Side-chain changes in a minibinder designed against an Ilyobacter thioesterase superfamily protein

The target is a thioesterase superfamily protein from Ilyobacter, and the sequence used may represent one domain of it. The site consists of a β-strand, the loop that follows it and part of a nearby helix.

Target sequence: MFISKYQVRISDINYGGHMGNERALVAFQQARIEWLKTIGLSEISIGEDKGLIQRRANVEYLREISLGDILNIKIYPVEIRGSYFVLSHEVTNQEGVKVLTGNVTLGSFDYSDKKLAKIPNTLKKILEKEKSQNDRV

Starting sequence of the 83-residue binder: QDEAAGRLRRRAYNVDLGGRLMRVDAVLDLARRTLDVTLTNLATGRSERRVVPVSPNALYVAVYFELEGEFYPVEADLDYLRQ

In silico complex, binder last:
């Protein structure tokens, strides 16, 4: 399990003064970038000359999110396959209130061939370890 | 229980997504707490169906489809669907 902090900025806010629903995926992506950095990876380099692409997602907006809120974004793998995995996201604000949840499907991608490819073994082992630890709690 | 007894809420509409005319068919199952959404490209007839969980207190749900190699946001206002 990984937890990241995300401060809501003006670029996240729609005309109505609340975080736009499309911005949840940006916040999830930021948390994912920070997680990958802790294991020596990035979205464009996950090993074996592969990167990540976002394939599909679903987001559930539970509370309004305002400018200056600090989001605690918990991410963990819930599904691991040959060429893709699914991260679950649970987001609380500075008061501990759950404001967002969602899942993002990420594919291992060969940018040169523009095709899905097997998840590099190093990343797959990390995902399996993280999923096993979360299933215990 | 009485899944058919008014616990399903349906919405269907056409929408322009990225210059493409799409049809959205959404079914909210209040008893199972799921949103069943199908996105169809009306020009090609190709579609993708997603079934996602919905919390009782959710305000808004966005389902992002991958259809024909493209990424499409479909948004559901749950207050409308719960009526």
């Amino acid at each position: 399990m990984f937890i990241s902090k995300y401060q809501v900025r003006i670029s996240d806010i729609n005309y109505g003064g609340h975080m736009g629903n499309e911005r949840a995926l940006v916040a999830f992506q930021q948390a994912r970038i920070e997680w990958l950095k802790t294991i020596g990876l990035s979205e464009i380099s996950i090993g074996e000359d592969k990167g990540l692409i976002q394939r599909r997602a679903n987001v559930e907006y539970l509370r309004e999110i305002s400018l200056g809120d600090i989001l605690n974004i918990k991410i963990y793998p819930v599904e691991i396959r040959g060429s893709y995995f699914v991260l679950s996201h649970e987001v609380t604000n500075q008061e501990g209130v759950k404001v967002l949840t969602g899942n993002v499907t990420l594919g291992s991608f060969d940018y040169s061939d523009k095709k899905l490819a097997k998840i590099p073994n190093t990343l797959k082992k990390i995902l399996e370890k993280e999923k096993s630890q979360n299933d215990r709690v | 229980q009485d899944e058919a007894a008014g616990r399903l809420r349906r919405r269907a509409y056409n929408v322009d997504l990225g210059g493409r005319l799409m049809r959205v068919d959404a079914v909210l199952d209040l008893a199972r707490r799921t949103l069943d959404v199908t996105l169809t490209n009306l020009a090609t007839g190709r579609s993708e169906r997603r079934v996602v969980p919905v919390s009782p207190n959710a305000l808004y749900v966005a389902v992002y489809f991958e259809l024909e190699g493209e990424f499409y946001p479909v948004e559901a206002d749950l207050d409308y669907l719960r009526q």

All structures and effects on binding described here are computed, and none has been checked by experiment.

In the starting model, the binder's fifth strand pairs with the target strand running from Arg55 to Tyr61, through backbone hydrogen bonds to target Ala57, Val59 and Tyr61. Target Arg55 and Arg56 make one end of the site positively charged, target Leu62, Arg63 and Glu64 form the loop at the other, and the helix contributes Asn21 and Leu25. Each trial changes the binder and is compared with the reference, the best design up to that point.

Trial 1 makes the change Ser55Tyr in a binder loop, where the serine hydrogen-bonds to target Glu60, partly through backbone atoms. The change is predicted to diminish binding greatly and is dropped. The binder can no longer be placed reliably on the target, so the cause is uncertain, but a bulky ring may not fit where a small hydroxyl side chain serves.

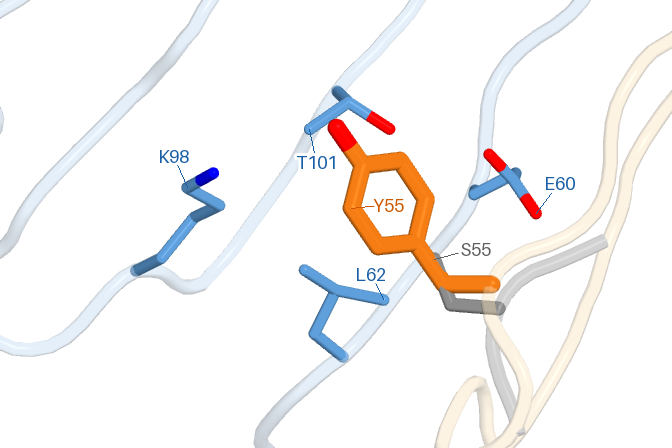
Ser55Tyr, with the old side chain in gray, the new one in orange, and target Glu60, Leu62, Lys98 and Thr101 in blue. Here and below, any dashes link polar atoms that lie close in one sampled model; the discussion ignores those that don't recur across predictions.

Trial 2 tests Arg50Glu on the binder's fourth strand. The arginine lies against target Arg56, despite their like charges, and hydrogen-bonds to the backbone of target Ala57. Predicted binding is essentially unchanged, and Arg50 stays. The glutamate forms a salt bridge with target Arg56, but the bond to Ala57 disappears and binder Glu66 stops packing against target Arg55. The gain and the losses may cancel.

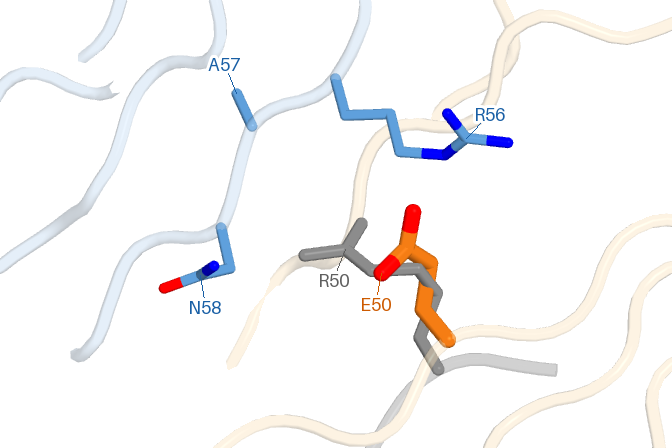
Arg50Glu beside target Arg56, Ala57 and Asn58.

In trial 3, Tyr64Asn replaces a fifth-strand ring that rests on target Leu25 and Ala57. This is expected to hurt binding, so the tyrosine is retained. Asparagine keeps the backbone pairing and contact with Ala57 but does not reach Leu25, which suggests that covering this nonpolar helix residue is useful.

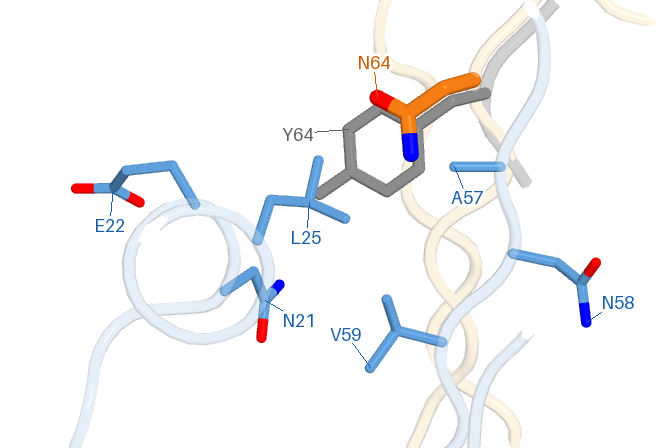
Tyr64Asn with target Asn21, Leu25, Ala57 and Val59.

Trial 4, Tyr64Trp, exchanges the same tyrosine over target Leu25 and Ala57 for a larger ring. Binding is predicted to stay about the same, and the reference stands. Tryptophan preserves those contacts and extends to target Asn21 and Val59, while binder Val61 comes against target Glu60. An aromatic residue that reaches Leu25 appears sufficient, with little to gain from extra surface.

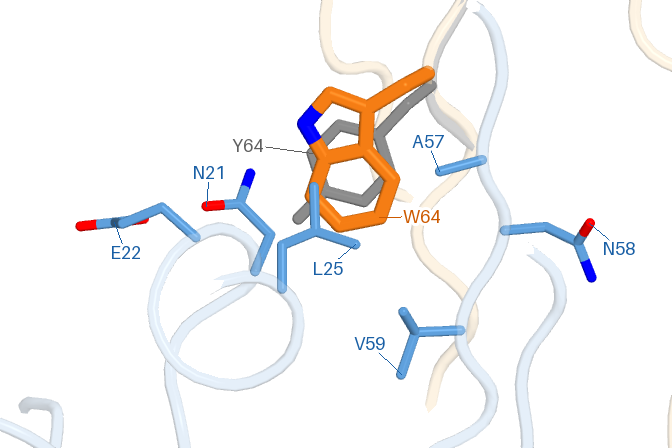
Tyr64Trp with target Asn21, Leu25, Ala57 and Val59.

Trial 5 introduces Ala62Leu in the fifth strand, where the alanine engages the target only by backbone pairing with Val59. The models predict diminished binding, and the change is set aside. Leucine keeps the pairing and adds contact with target Asn21, so the contacts do not explain the loss. Its shape may be awkward at this strand position.

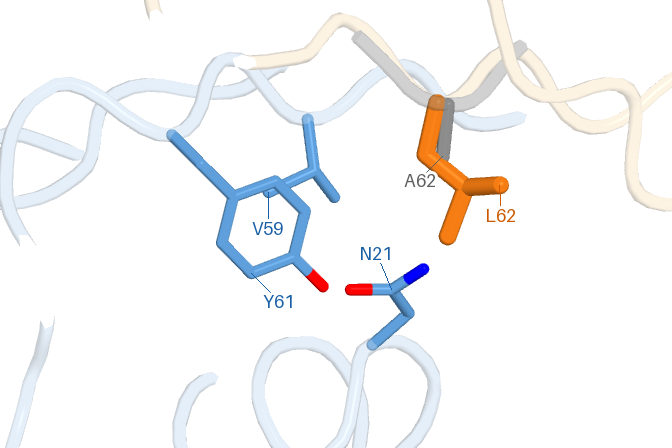
Ala62Leu near target Asn21, Val59 and Tyr61.

Trial 6 shortens a sixth-strand side chain with Glu75Asp, at a glutamate that only grazes target Asn21. No appreciable effect on binding is expected, and Glu75 remains. The aspartate hydrogen-bonds to Asn21, but such a bond may do little more than replace bonds to water.

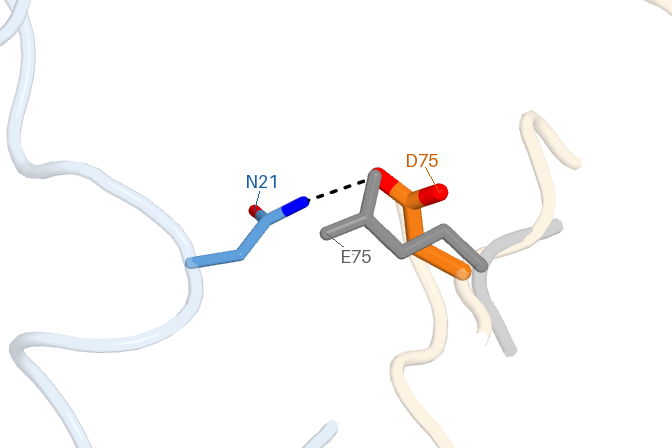
Glu75Asp next to target Asn21.

Trial 7 applies Ala62Ile to the alanine whose backbone pairs with target Val59. It is predicted to boost binding, and this design becomes the reference. Isoleucine maintains the pairing and packs against target Asn21 and Tyr61. Binder Val61 also gains contact with target Glu60, while binder Tyr60 loses contact with Asn21. Since leucine has the same size, shape is the likely explanation: isoleucine branches at the β-carbon, which suits a strand, and it reaches target Tyr61 where leucine does not.

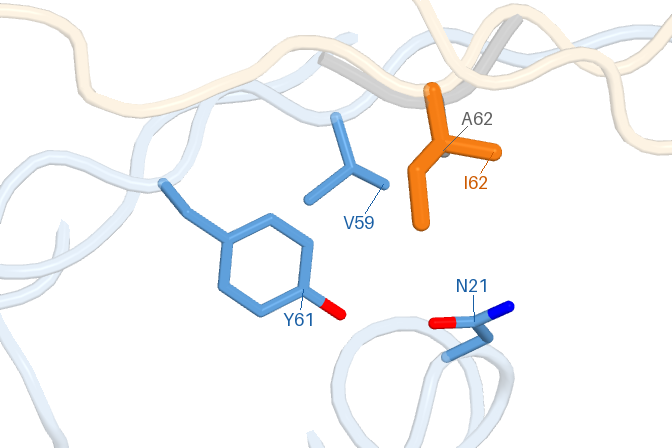
Ala62Ile near target Asn21, Val59 and Tyr61.

In trial 8, Glu66Lys reverses the charge of a fifth-strand residue that lies against target Arg55 and forms a salt bridge with it. The reversal is expected to hurt binding severely and is not kept. Lysine makes only marginal contact with Arg55. It probably replaces an attraction with a repulsion at the positive end of the site.

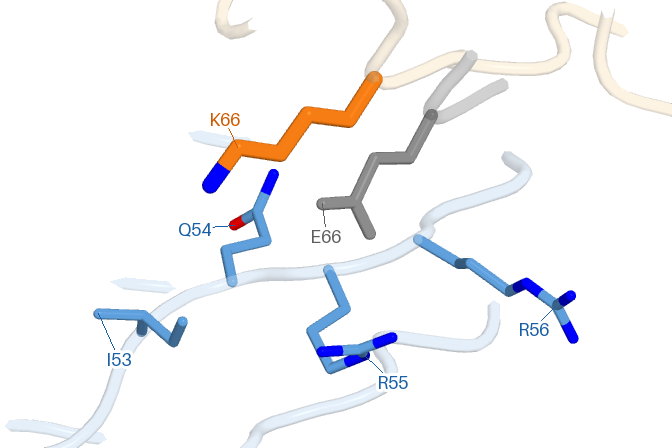
Glu66Lys alongside target Ile53, Gln54, Arg55 and Arg56.

Trial 9 places Leu59Tyr at the start of the fifth strand. The leucine pairs through its backbone with target Tyr61 and touches target Leu62 and Arg63. The change is expected to help binding and is carried forward with Ile62. Tyrosine retains these contacts and also packs against target Tyr61. Elsewhere, binder Tyr60 regains target Asn21 and binder Phe71 settles against target Gln54. The broad ring plausibly covers the junction of strand and loop more fully.

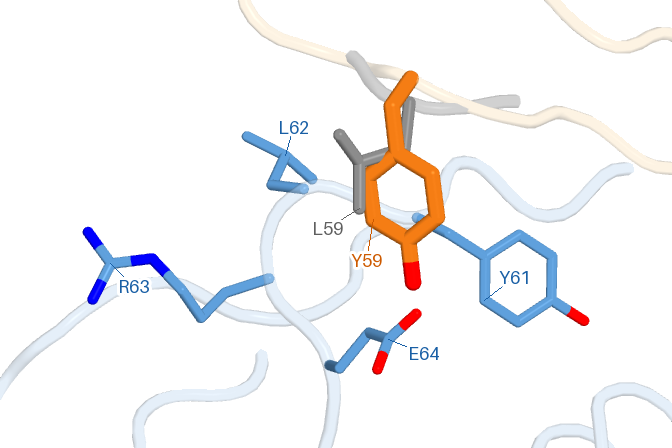
Leu59Tyr with target Tyr61, Leu62, Arg63 and Glu64.

Trial 10 examines Phe71Ile on the sixth strand, where the phenylalanine contacts target Leu25, Gln54 and Arg55. A boost to binding is predicted, and Ile71 joins Tyr59 and Ile62 in the reference. Isoleucine touches only Arg55, while binder Glu66 gives up its packing against that arginine and gains a salt bridge to target Arg56. The smaller, strand-favoring residue may let the charged groups arrange themselves better, since its own reduced contacts do not account for the gain.

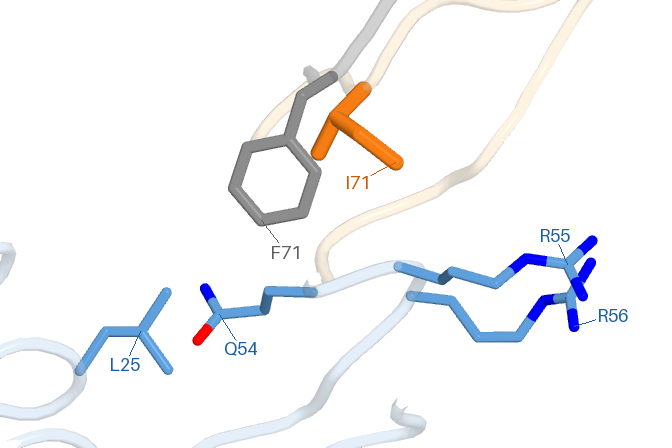
Phe71Ile beside target Leu25, Gln54, Arg55 and Arg56.

Trial 11, Pro53Tyr, alters a fourth-strand proline that just brushes target Asn58 and Glu60. The predicted effect on binding is negligible, so the proline stays. Tyrosine finds no consistent contact with the target, suggesting that this position is peripheral to the interface.

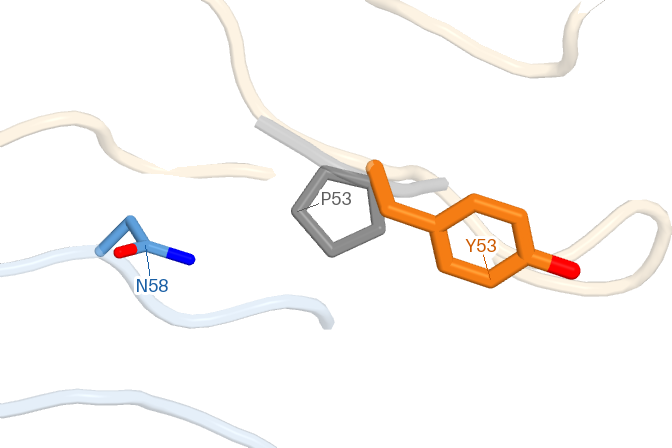
Pro53Tyr shown with target Asn58.

In trial 12, Val61Tyr replaces a fifth-strand valine that sits against target Glu60. Binding is expected to remain much as it is, and the change is not adopted. Tyrosine contacts target Asn58, Val59 and Glu60 and hydrogen-bonds to Asn58, but binder Arg50 loses its bond to the backbone of target Ala57. The new interactions may simply be traded for a neighbor's.

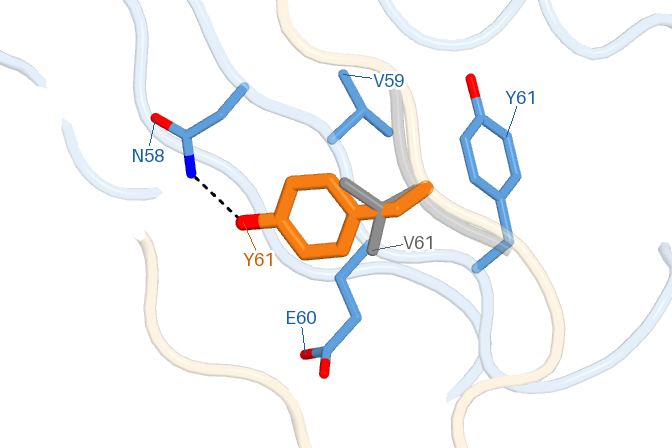
Val61Tyr along target Asn58, Val59, Glu60 and Tyr61.

Trial 13 removes a hydroxyl with Tyr59Phe. In the current reference, this tyrosine lies against target Tyr61, Leu62 and Arg63 and also hydrogen-bonds to target Glu64. The change is predicted to diminish binding, and Tyr59 is kept. Phenylalanine preserves the packing and backbone pairing and touches Glu64, but cannot hydrogen-bond to it. The hydroxyl therefore seems to supply part of tyrosine's advantage.

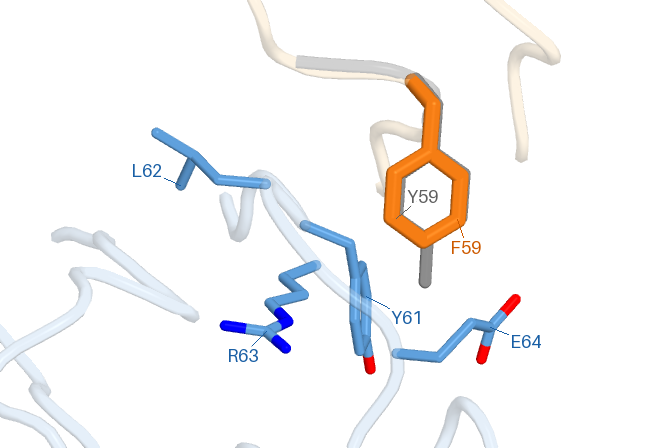
Tyr59Phe with target Tyr61, Leu62, Arg63 and Glu64.

Trial 14 tests Val63Ser at a fifth-strand valine in faint contact with target Ala57 and Asn58. Serine is expected to hurt binding, leaving the reference as it is. It hydrogen-bonds to Asn58, while binder Arg50 loses the bond it makes to that residue in the reference. Serine also favors strands less than valine does, so the change may loosen the pairing strand for no net polar gain.

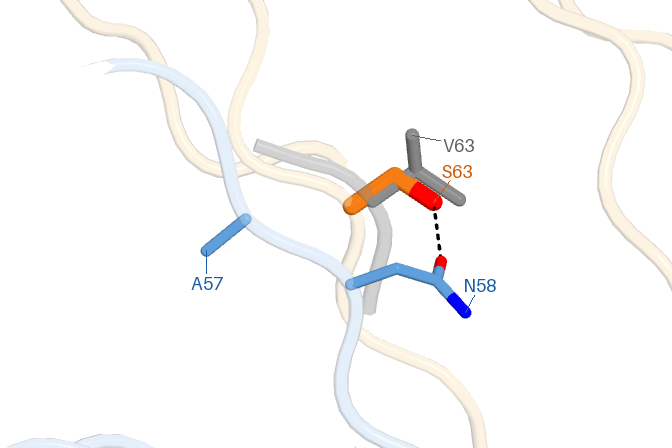
Val63Ser next to target Ala57 and Asn58.

Trial 15 makes the change Tyr59Arg, replacing the ring that covers target Tyr61, Leu62 and Arg63 and bonds to target Glu64. Predicted binding is sharply diminished, and the change is discarded. Arginine keeps the backbone pairing and forms a salt bridge with Glu64, but packs only against Leu62. Binder Glu66 gains packing with target Arg55, and binder Glu75 a hydrogen bond to target Asn21. These additions apparently cannot make up for the lost coverage, and nearby target Arg63 may repel the new charge.

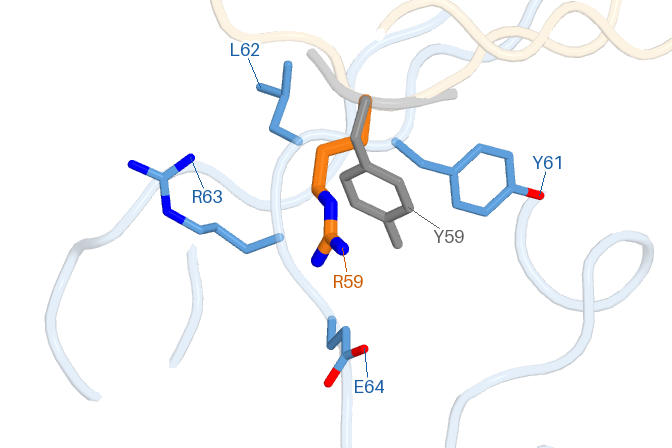
Tyr59Arg with target Tyr61, Leu62, Arg63 and Glu64.

In trial 16, Val61Arg puts a positive charge where the valine touches target Glu60. This is expected to hurt binding greatly, so Val61 remains. Arginine lies against Glu60, forms a salt bridge with it and hydrogen-bonds to target Asn58, but binder Arg50 loses its hydrogen bonds to target Ala57 and Asn58. Because the bulky but neutral tyrosine is tolerated here, repulsion between the binder's arginines is a more likely cause than size alone.

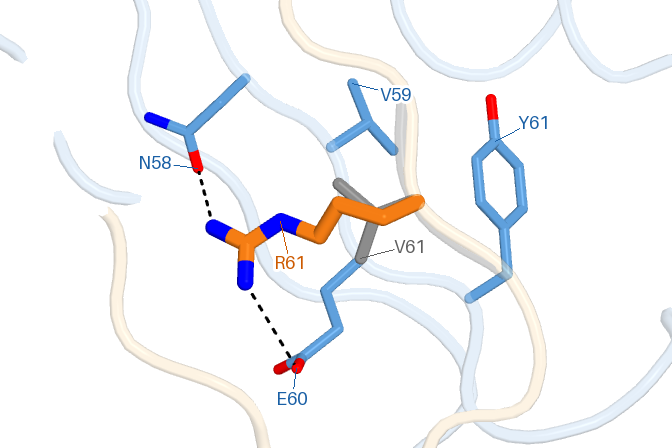
Val61Arg along target Asn58, Val59, Glu60 and Tyr61.

Trial 17 introduces Ile62Arg, where isoleucine contacts target Asn21 and Tyr61 and pairs with the backbone of target Val59. The change is predicted to diminish binding severely and is dropped. No dependable arrangement of the complex emerges, so there are no new contacts to interpret. A long, charged side chain is probably hard to accommodate at a position that disfavors even leucine.

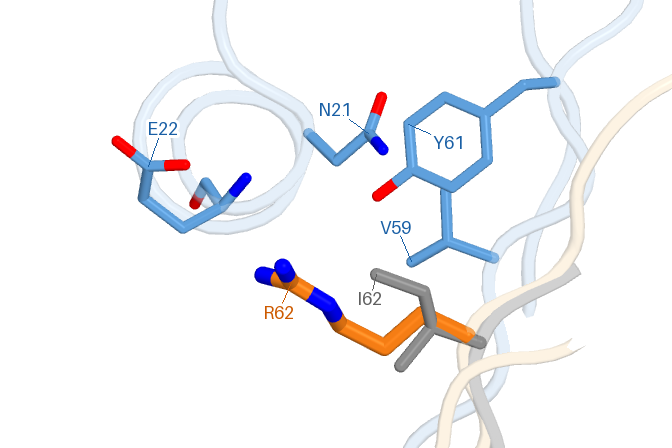
Ile62Arg near target Asn21, Glu22, Val59 and Tyr61.

The best design overall is the reference established in trial 10, Leu59Tyr/Ala62Ile/Phe71Ile. Together these changes are predicted to boost binding greatly over the starting design, and the interface is modelled with confidence.

Final binder sequence: QDEAAGRLRRRAYNVDLGGRLMRVDAVLDLARRTLDVTLTNLATGRSERRVVPVSPNAYYVIVYFELEGEIYPVEADLDYLRQ

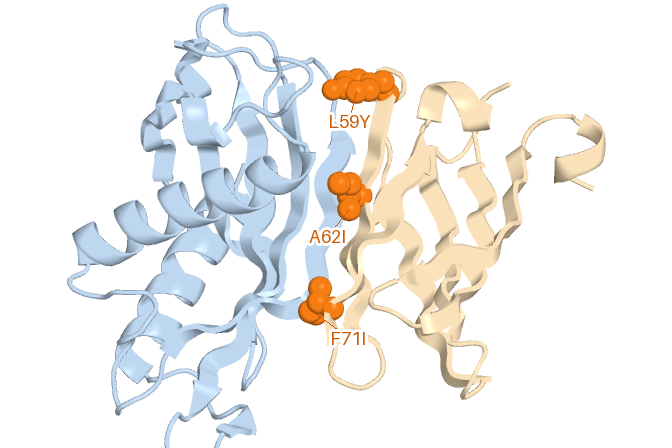
The final complex, with the target in pale blue, the binder in pale orange and the Leu59Tyr/Ala62Ile/Phe71Ile side chains as orange spheres.

For this target, the predictions favor a binder strand that pairs with the backbone of target Ala57, Val59 and Tyr61, with binder positions 59, 60, 62, 64 and 66 carrying much of the interface. They favor tyrosine at 59, with its ring against the target loop and its hydroxyl toward target Glu64, and isoleucine at 62, against target Asn21 and Tyr61. Position 64 is best served by an aromatic residue that reaches target Leu25, and position 66 by an acidic one facing target Arg55 and Arg56. In support, the models prefer serine at binder position 55 and β-branched residues at 63 and 71, and accept valine or tyrosine at 61.

The predictions disfavor positive charge at binder positions 59, 61, 62 and 66, a bulky ring at 55, leucine at 62, and small polar residues at 63 and 64. An added hydrogen bond or salt bridge is not enough by itself to improve predicted binding, particularly when it costs existing packing or the hydrogen bonds of binder Arg50.